Designing a small binder for a Streptomycetaceae STAS domain

How does a small protein hold on to a surface where oily and polar groups lie side by side? The site on this STAS domain-containing protein from Streptomycetaceae mixes leucines with serines, threonines and charged residues, mostly on helices. Covering nonpolar surface releases water, but covering a polar group can be costly unless it finds a new partner.

The target sequence: MSGPERAPAAAPPAAVTVPVTGELDHESCDDLLRAVAELLAARPDAEAVRLDCHGMSLCDSMGLSVLLQLRRDVDAAGRRLLLDRRPAHLERLLHLTGTADYLLADHRPH

The starting binder, a helical miniprotein of 63 residues: MSKKELKRRLKEAVENNNEEKVRMYASIYFVLFMGETVKEVREVIGDDFETVVKEAKKILEED

Predicted structure:
């Protein structure tokens, strides 16, 4: 006989994490788009998609476009997009292009 | 960044013949303000700089 079940009182926000390693460019961008789309479909419980950017060695114009599309797609699905552990080159790119406010909007507390 | 500021930066990049910035700002324009996918942007702007510049000039002339 089990007693009454009790839901966790506090749980971290449900999130799925996608590592982004190597170059984010025209060669690799379709893979990232596919990976995120598959995770969103497989995990309807996830409130956030986290891109772990620690291993990203390069982000060119197509790479930036992928991030912009992901921000739009994840937002349209009602979820948050978080870019974790951004390397210095990515930080510089986002600020120089003026896209940081848009791409990092979900990092701000509400 | 506003659409107006983006177009200003795109115009500057075109005038300076800066391919990387032209590709960057044109791609940002198409994805953010035209709702394009990366696949669509790749098809529209192509791989060569002359094509990218032609598309950039169309952007600059529309508004």
């Amino acid at each position: 006989m089990s007693g009454p079940e009790r839901a966790p009182a506090a749980a971290p926000p449900a999130a799925v994490t996608v590592p982004v390693t190597g170059e984010l460019d025209h060669e690799s961008c379709d893979d990232l788009l596919r990976a995120v789309a598959e995770l969103l479909a497989a995990r309807p419980d996830a409130e956030a998609v986290r891109l772990d950017c620690h291993g990203m060695s390069l982000c060119d114009s197509m790479g930036l476009s992928v991030l912009l599309q992901l921000r739009r797609d994840v937002d349209a699905a009602g979820r948050r997009l978080l870019l974790d552990r951004r390397p210095a080159h990515l930080e510089r790119l986002l600020h120089l292009t003026g896209t940081a406010d848009y791409l990092l909007a979900d990092h701000r507390p509400h | 960044m506003s659409k107006k500021e983006l177009k200003r930066r795109l115009k500057e990049a075109v005038e300076n013949n800066n391919e990387e910035k032209v590709r960057m700002y044109a791609s940002i324009y198409f994805v953010l303000f035209m709702g394009e996918t990366v696949k669509e942007v790749r098809e529209v702007i192509g791989d060569d700089f002359e094509t990218v510049v032609k598309e950039a000039k169309k952007i600059l002339e529309e508004d």

Every structure and outcome here is computed, and no experiment has checked the predicted quality of any interface. Each variant makes one or two swaps in the incumbent, the best binder so far, and is compared with it.

What happens if the binder's second helix takes isoleucine 28 to serine and valine 31 to asparagine? The result is a large predicted loss. In the starting design, Ile28 lies against the target's Leu64, Leu68, Thr97 and Thr99, and Val31 against Leu68 and Gln69. The variant cannot be placed reliably on the target, so there are no new contacts to inspect. Stripping nonpolar cover from the leucines is a plausible cause, though the swaps cannot be judged separately.

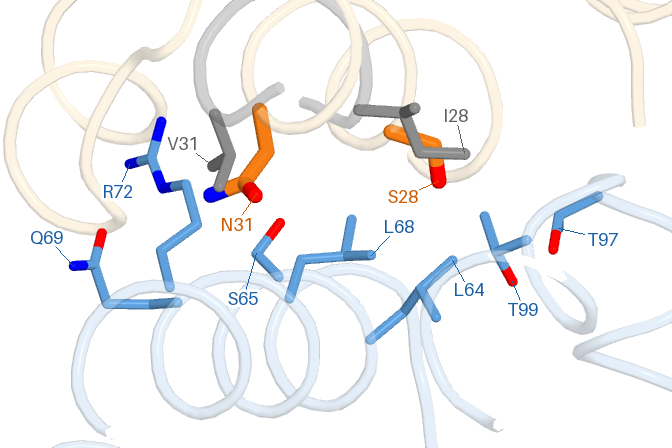
Isoleucine 28 to serine and valine 31 to asparagine near the target's Leu64, Leu68 and Gln69, with old side chains gray, new ones orange and target residues blue. The close-ups each come from a single predicted structure, whose polar contacts are dashed; the text follows the consensus of the predictions, so the two can differ.

How about arginine 9 to tyrosine in the first helix, with valine 38 to phenylalanine in the third? This brings a predicted loss. Arg9 hydrogen-bonds to the backbone of the target's Leu96, whereas tyrosine finds no lasting partner. Phe38 reaches the target's Cys29, Leu33 and Met62 but gives up valine's packing against Ser65 and Gln69. Either the missing bond or the bulky ring could be responsible.

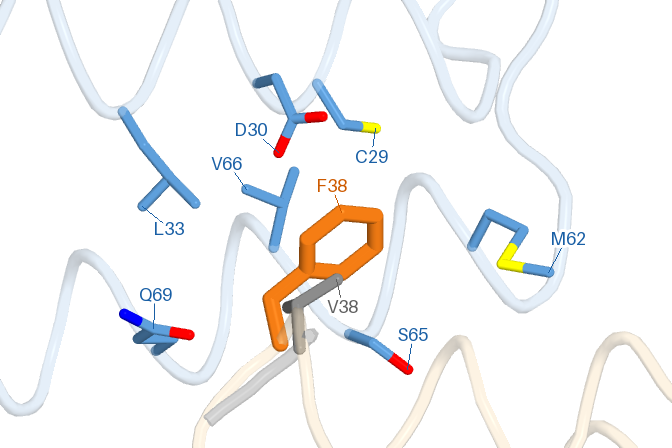
Valine 38 to phenylalanine among the target's Cys29, Leu33, Met62 and Val66.

Suppose we make glutamate 36 to lysine in a loop and arginine 42 to lysine in the third helix? We get a predicted gain, and this variant becomes the incumbent. Position 36 bonds to the target's Arg72 through backbone both before and after. Lys42 keeps arginine's salt bridge to the target's Asp30 and its contact with Met62, and now also rests against His26 and hydrogen-bonds to its backbone. The shorter side chain may suit this corner better, but the charge reversal at 36 could contribute too.

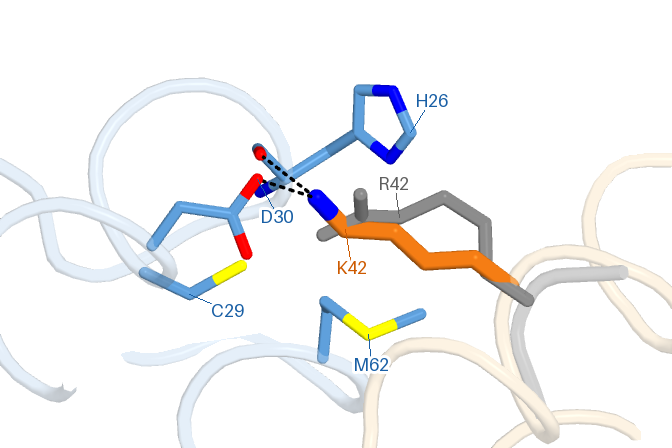
Arginine 42 to lysine beside the target's His26, Asp30 and Met62.

What does tyrosine 25 to phenylalanine do in the second helix? The prediction hardly moves, and the incumbent stays. Tyr25 bonded to the backbone of the target's Leu96 in the starting design, but now only grazes Leu96 and Thr97. Phenylalanine settles against Thr97, and the missing hydroxyl appears to cost little.

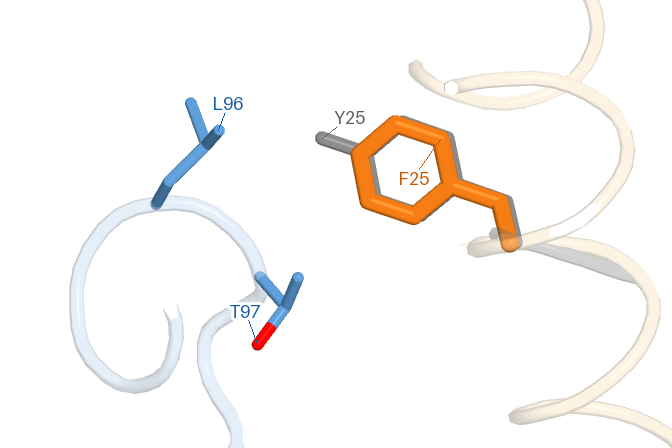
Tyrosine 25 to phenylalanine near the target's Leu96 and Thr97.

Now, what of isoleucine 28 to methionine together with lysine 42 to proline? A large predicted loss follows. Met28 still covers the target's Leu64, Leu68 and Thr99, but not Thr97. Pro42 keeps none of lysine's hold on the target's His26, Asp30 and Met62. Proline also lacks the backbone hydrogen that helices rely on, making it the likelier culprit, although the swaps are not separated.

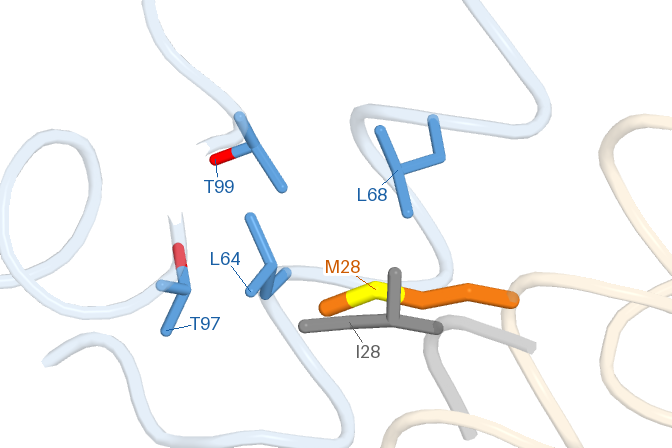
Isoleucine 28 to methionine against the target's Leu64, Leu68, Thr97 and Thr99.

And serine 27 to proline, alone, in the second helix? That is a predicted loss. Both residues merely brush the target's Ser61 and Ser65, but elsewhere the binder's Met24 leaves the target's Leu64, and its Val38 leaves Met62. Proline probably distorts the helix and shifts how the binder sits.

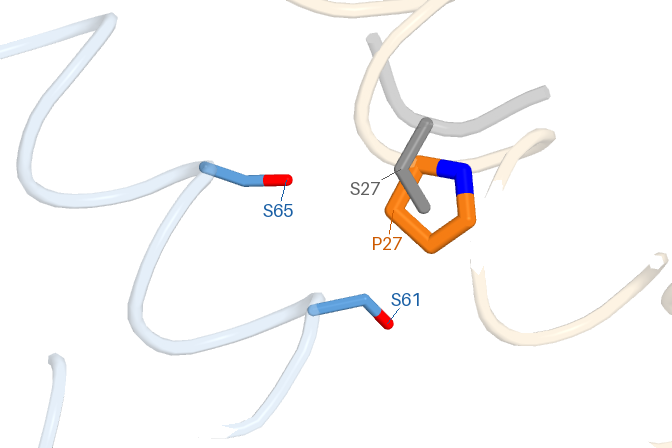
Serine 27 to proline opposite the target's Ser61 and Ser65.

Where do arginine 23 to glutamate and valine 31 to asparagine, both in that helix, take us? They give a large predicted loss. Arg23 hardly reaches the target's Ser61, while glutamate hydrogen-bonds to it. Asn31 stays against the target's Leu68 and adds hydrogen bonds to Arg72 and the backbone of Ser65. The added contacts do not explain the result. Perhaps they fail to repay the cost of taking polar groups out of water.

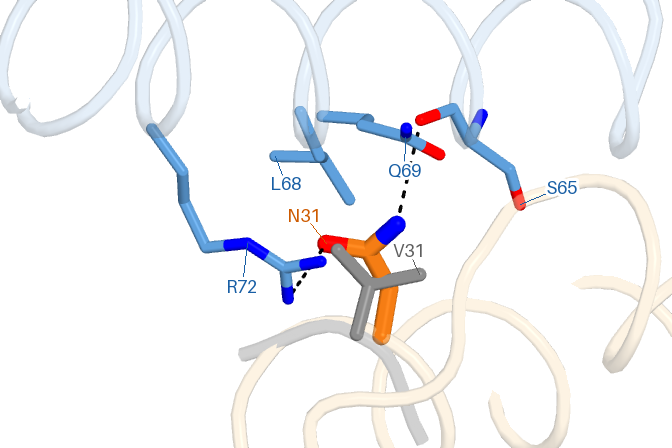
Valine 31 to asparagine among the target's Ser65, Leu68 and Arg72.

Consider valine 31 to serine with valine 38 to isoleucine: what do you expect? The predicted loss is large. Ser31 trades packing against the target's Ser65 for a hydrogen bond, still touching Leu68. Ile38 picks up the target's Cys29 and Asp30 but no longer packs against Met62 or Gln69. Every polar replacement at 31 has accompanied a large loss, which suggests a need for nonpolar surface, though each came with another swap.

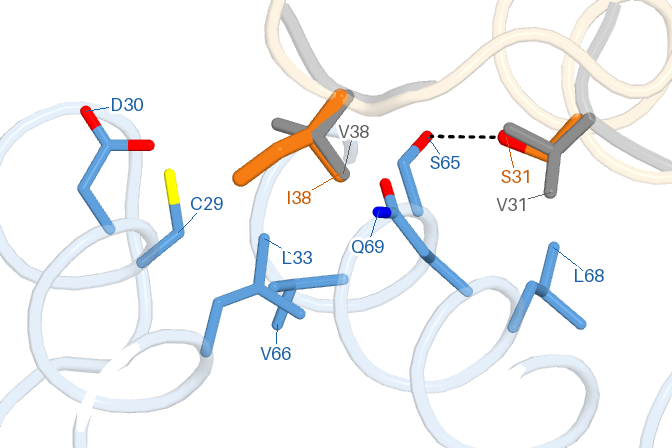
Valine 31 to serine and valine 38 to isoleucine near the target's Leu33, Ser65, Val66 and Leu68.

What comes of arginine 23 to lysine and leucine 32 to valine in the second helix? They register as a predicted loss. Position 23 remains at the fringe of the target's Ser61. Leu32 spans the target's Leu68 and Tyr102, whereas the shorter valine reaches only Leu68. Losing Tyr102 may matter, as may valine's weaker taste for helices.

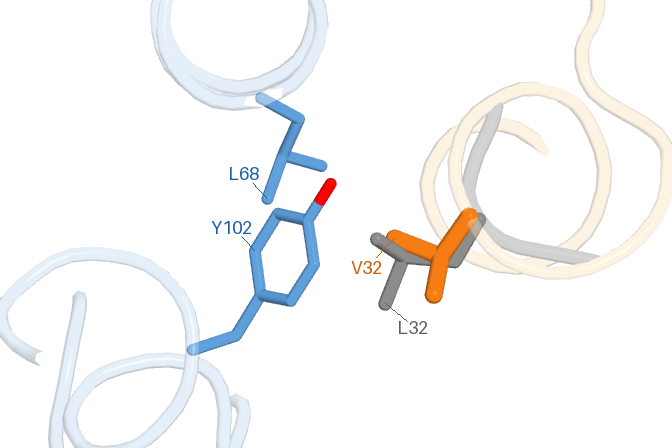
Leucine 32 to valine beside the target's Leu68 and Tyr102.

How does the binder take leucine 32 to phenylalanine with lysine 42 to asparagine? It suffers a large predicted loss. Phe32 retains the target's Tyr102 but not Leu68, and the binder's Ile28 slips off Thr97. Asn42, short and uncharged, keeps only the target's Met62, forfeiting the Asp30 salt bridge and the bond to His26. Those polar links are a likely part of the cost.

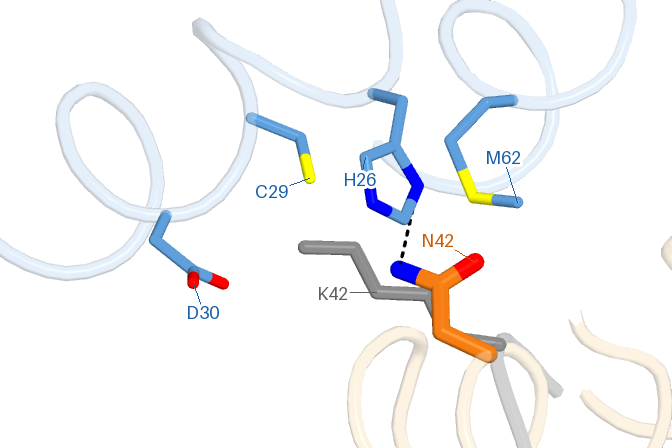
Lysine 42 to asparagine near the target's His26, Asp30 and Met62.

What about lysine 39 to serine in the third helix? The prediction stays about level, so the swap is not kept. Lys39 has no persistent contact, and serine only skims the target's Asp30. This position seems to lie outside the working interface.

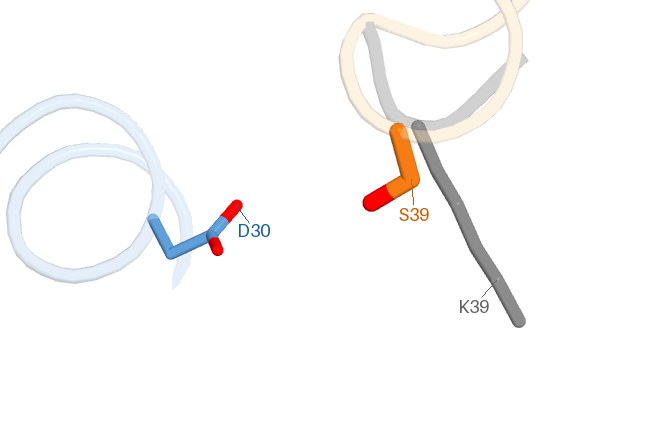
Lysine 39 to serine near the target's Asp30.

What follows from methionine 24 to phenylalanine in the second helix? It yields a predicted gain and is carried forward in the new incumbent. Met24 lies against the target's Ser61, Leu64, Leu93 and Thr97. Phenylalanine keeps all of these and extends to Asp60, while the binder's Val41 comes against Met62. A broad, rigid ring plausibly fills this partly oily patch better than a flexible chain.

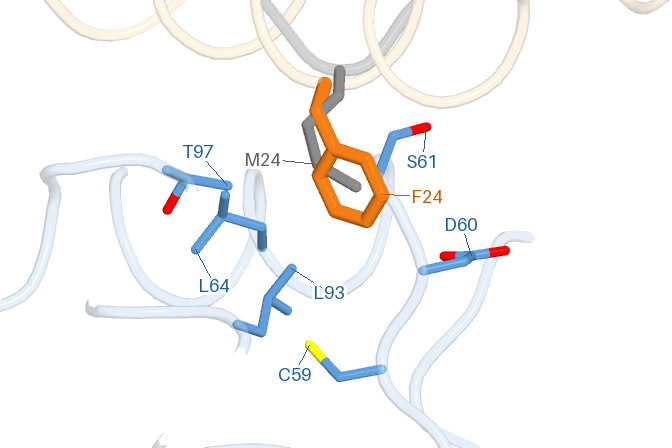
Methionine 24 to phenylalanine among the target's Asp60, Ser61, Leu64, Leu93 and Thr97.

At the same position, how does phenylalanine 24 to glutamine fare? It produces a large predicted loss. Glutamine touches only the target's Ser61 and Thr97, abandoning Asp60, Leu64 and Leu93, and the binder's Val38 and Val41 lose contacts too. Since glutamine is about as long as methionine, its polar tip is probably the trouble beside these leucines.

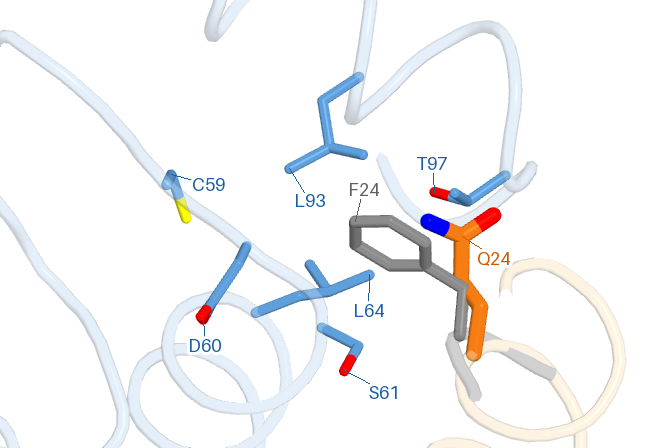
Phenylalanine 24 to glutamine near the target's Ser61, Leu64, Leu93 and Thr97.

What would you guess for leucine 32 to lysine? There is no appreciable predicted change, and leucine stays. Lysine keeps the target's Tyr102, presumably through its hydrocarbon stem, but lets go of Leu68, and the binder's Ile28 loses Thr97. Phe32 showed the same pattern, which suggests that its variant's large loss owed more to Asn42.

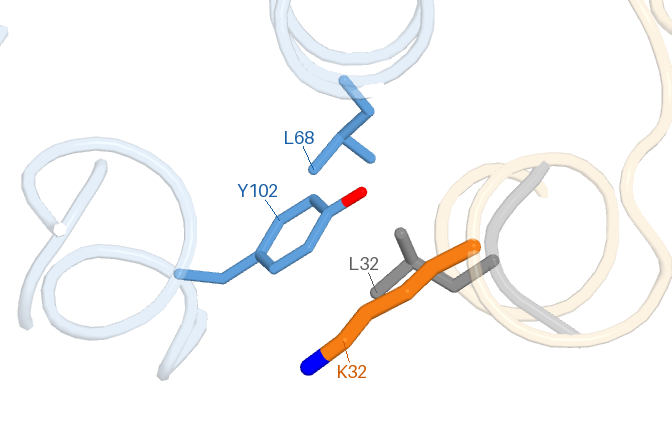
Leucine 32 to lysine beside the target's Leu68 and Tyr102.

How do serine 27 to alanine and glutamate 50 to lysine, in the fourth helix, work out? The prediction is much the same, and neither is adopted. Alanine, like serine, only glances off the target's Ser61 and Ser65, and position 50 makes no stable contact with either charge. Apparently neither side chain is doing much at the interface.

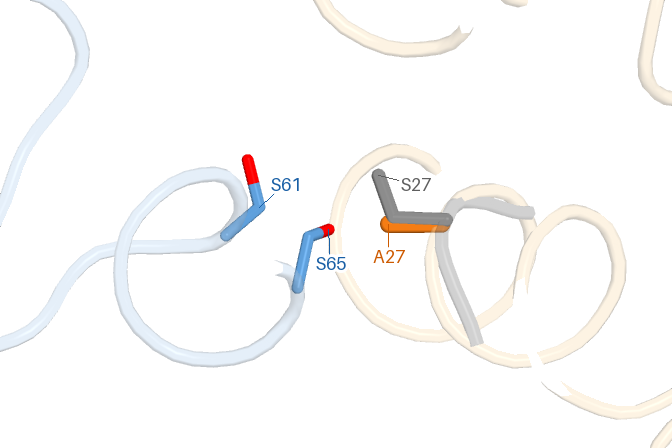
Serine 27 to alanine opposite the target's Ser61 and Ser65.

And if we try serine 27 to tryptophan? The outcome is a predicted loss. Tryptophan presses against the target's Ser61, Met62 and Ser65, where serine made little contact. Meanwhile the binder's Leu32 parts from the target's Leu68, Val38 from Leu33, and Val41 from Met62. The big ring may act as a wedge, making its own contacts at the expense of others.

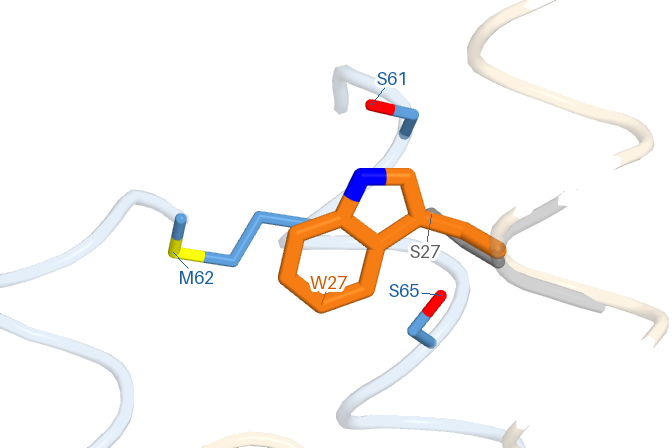
Serine 27 to tryptophan against the target's Ser61, Met62 and Ser65.

What should we expect from phenylalanine 24 to histidine with serine 27 to asparagine? The pair is a predicted draw, leaving the incumbent in place. Histidine preserves phenylalanine's contacts except the target's Leu64, while Asn27 hydrogen-bonds to Ser65 and the backbone of Ser61. Histidine is polar, yet unlike glutamine it reaches Leu93, so a flat ring may count here. The new bonds could also be offsetting a cost.

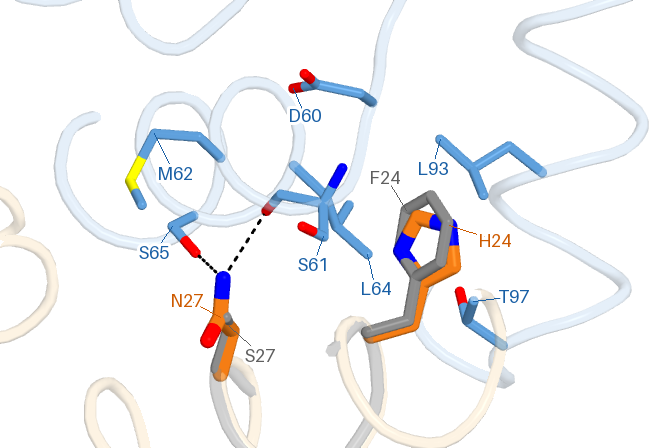
Phenylalanine 24 to histidine and serine 27 to asparagine near the target's Ser61, Ser65, Leu93 and Thr97.

How do phenylalanine 24 to valine and lysine 42 to tryptophan compare with the incumbent? They amount to a large predicted loss. Of phenylalanine's partners on the target, valine reaches only Ser61. Trp42 leans on the target's His26 and Met62 but loses the backbone hydrogen bond and the Asp30 salt bridge. Both swaps add up to less grip, and being nonpolar is apparently not enough at 24.

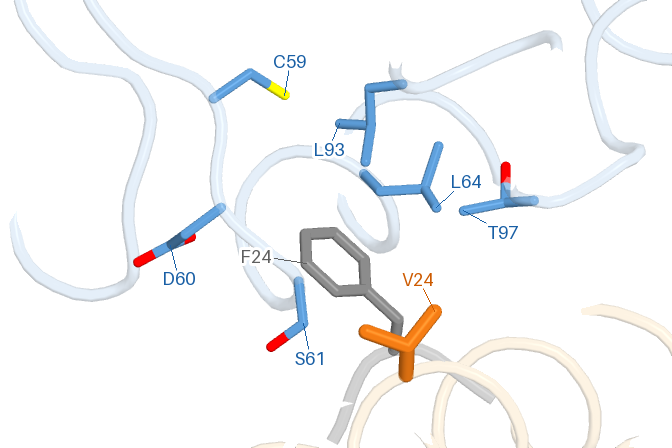
Phenylalanine 24 to valine near the target's Ser61, Leu64, Leu93 and Thr97.

The best design overall therefore carries methionine 24 to phenylalanine, glutamate 36 to lysine and arginine 42 to lysine. It shows a large predicted gain over the start, with a confidently modelled interface.

Its sequence: MSKKELKRRLKEAVENNNEEKVRFYASIYFVLFMGKTVKEVKEVIGDDFETVVKEAKKILEED

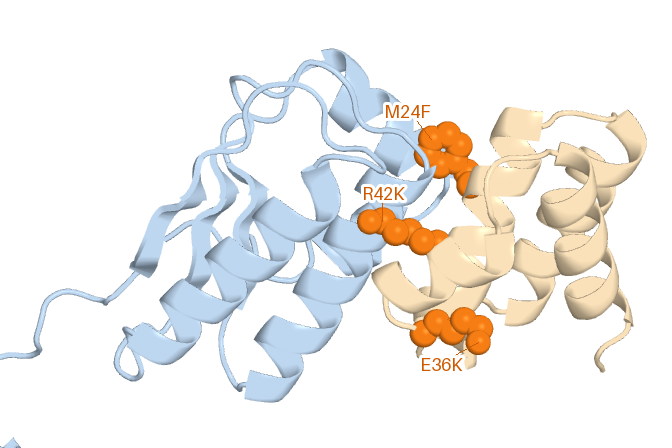
The whole final complex, with the target pale blue, the binder pale orange and the side chains that differ from the start as orange spheres.

So what does this target want? The predictions favor a largely nonpolar face on the binder's second helix. Position 24 does best with a broad ring reaching the target's Leu64 and Leu93, while Ile28 and Val31 cover the area around Leu68. Position 32 seems to need enough length to reach the target's Tyr102, and tolerates lysine. In the third helix, the predictions favor a compact valine at 38 against the target's Val66 and Gln69, and lysine at 42 joining Asp30 and His26. Around the edge, the binder's Arg9 and Lys36 make backbone-mediated bonds with the target's Leu96 and Arg72. The evidence for 9, 28, 31, 36, 38 and 42 comes only from paired swaps, so it is less certain.

The predictions argue against glutamine or a short side chain at 24, small polar residues at 28 and 31, losing the positive charge at 42, proline within these helices, and tryptophan-sized bulk at 27. Extra hydrogen bonds or contacts seem to help only when the surrounding fit survives.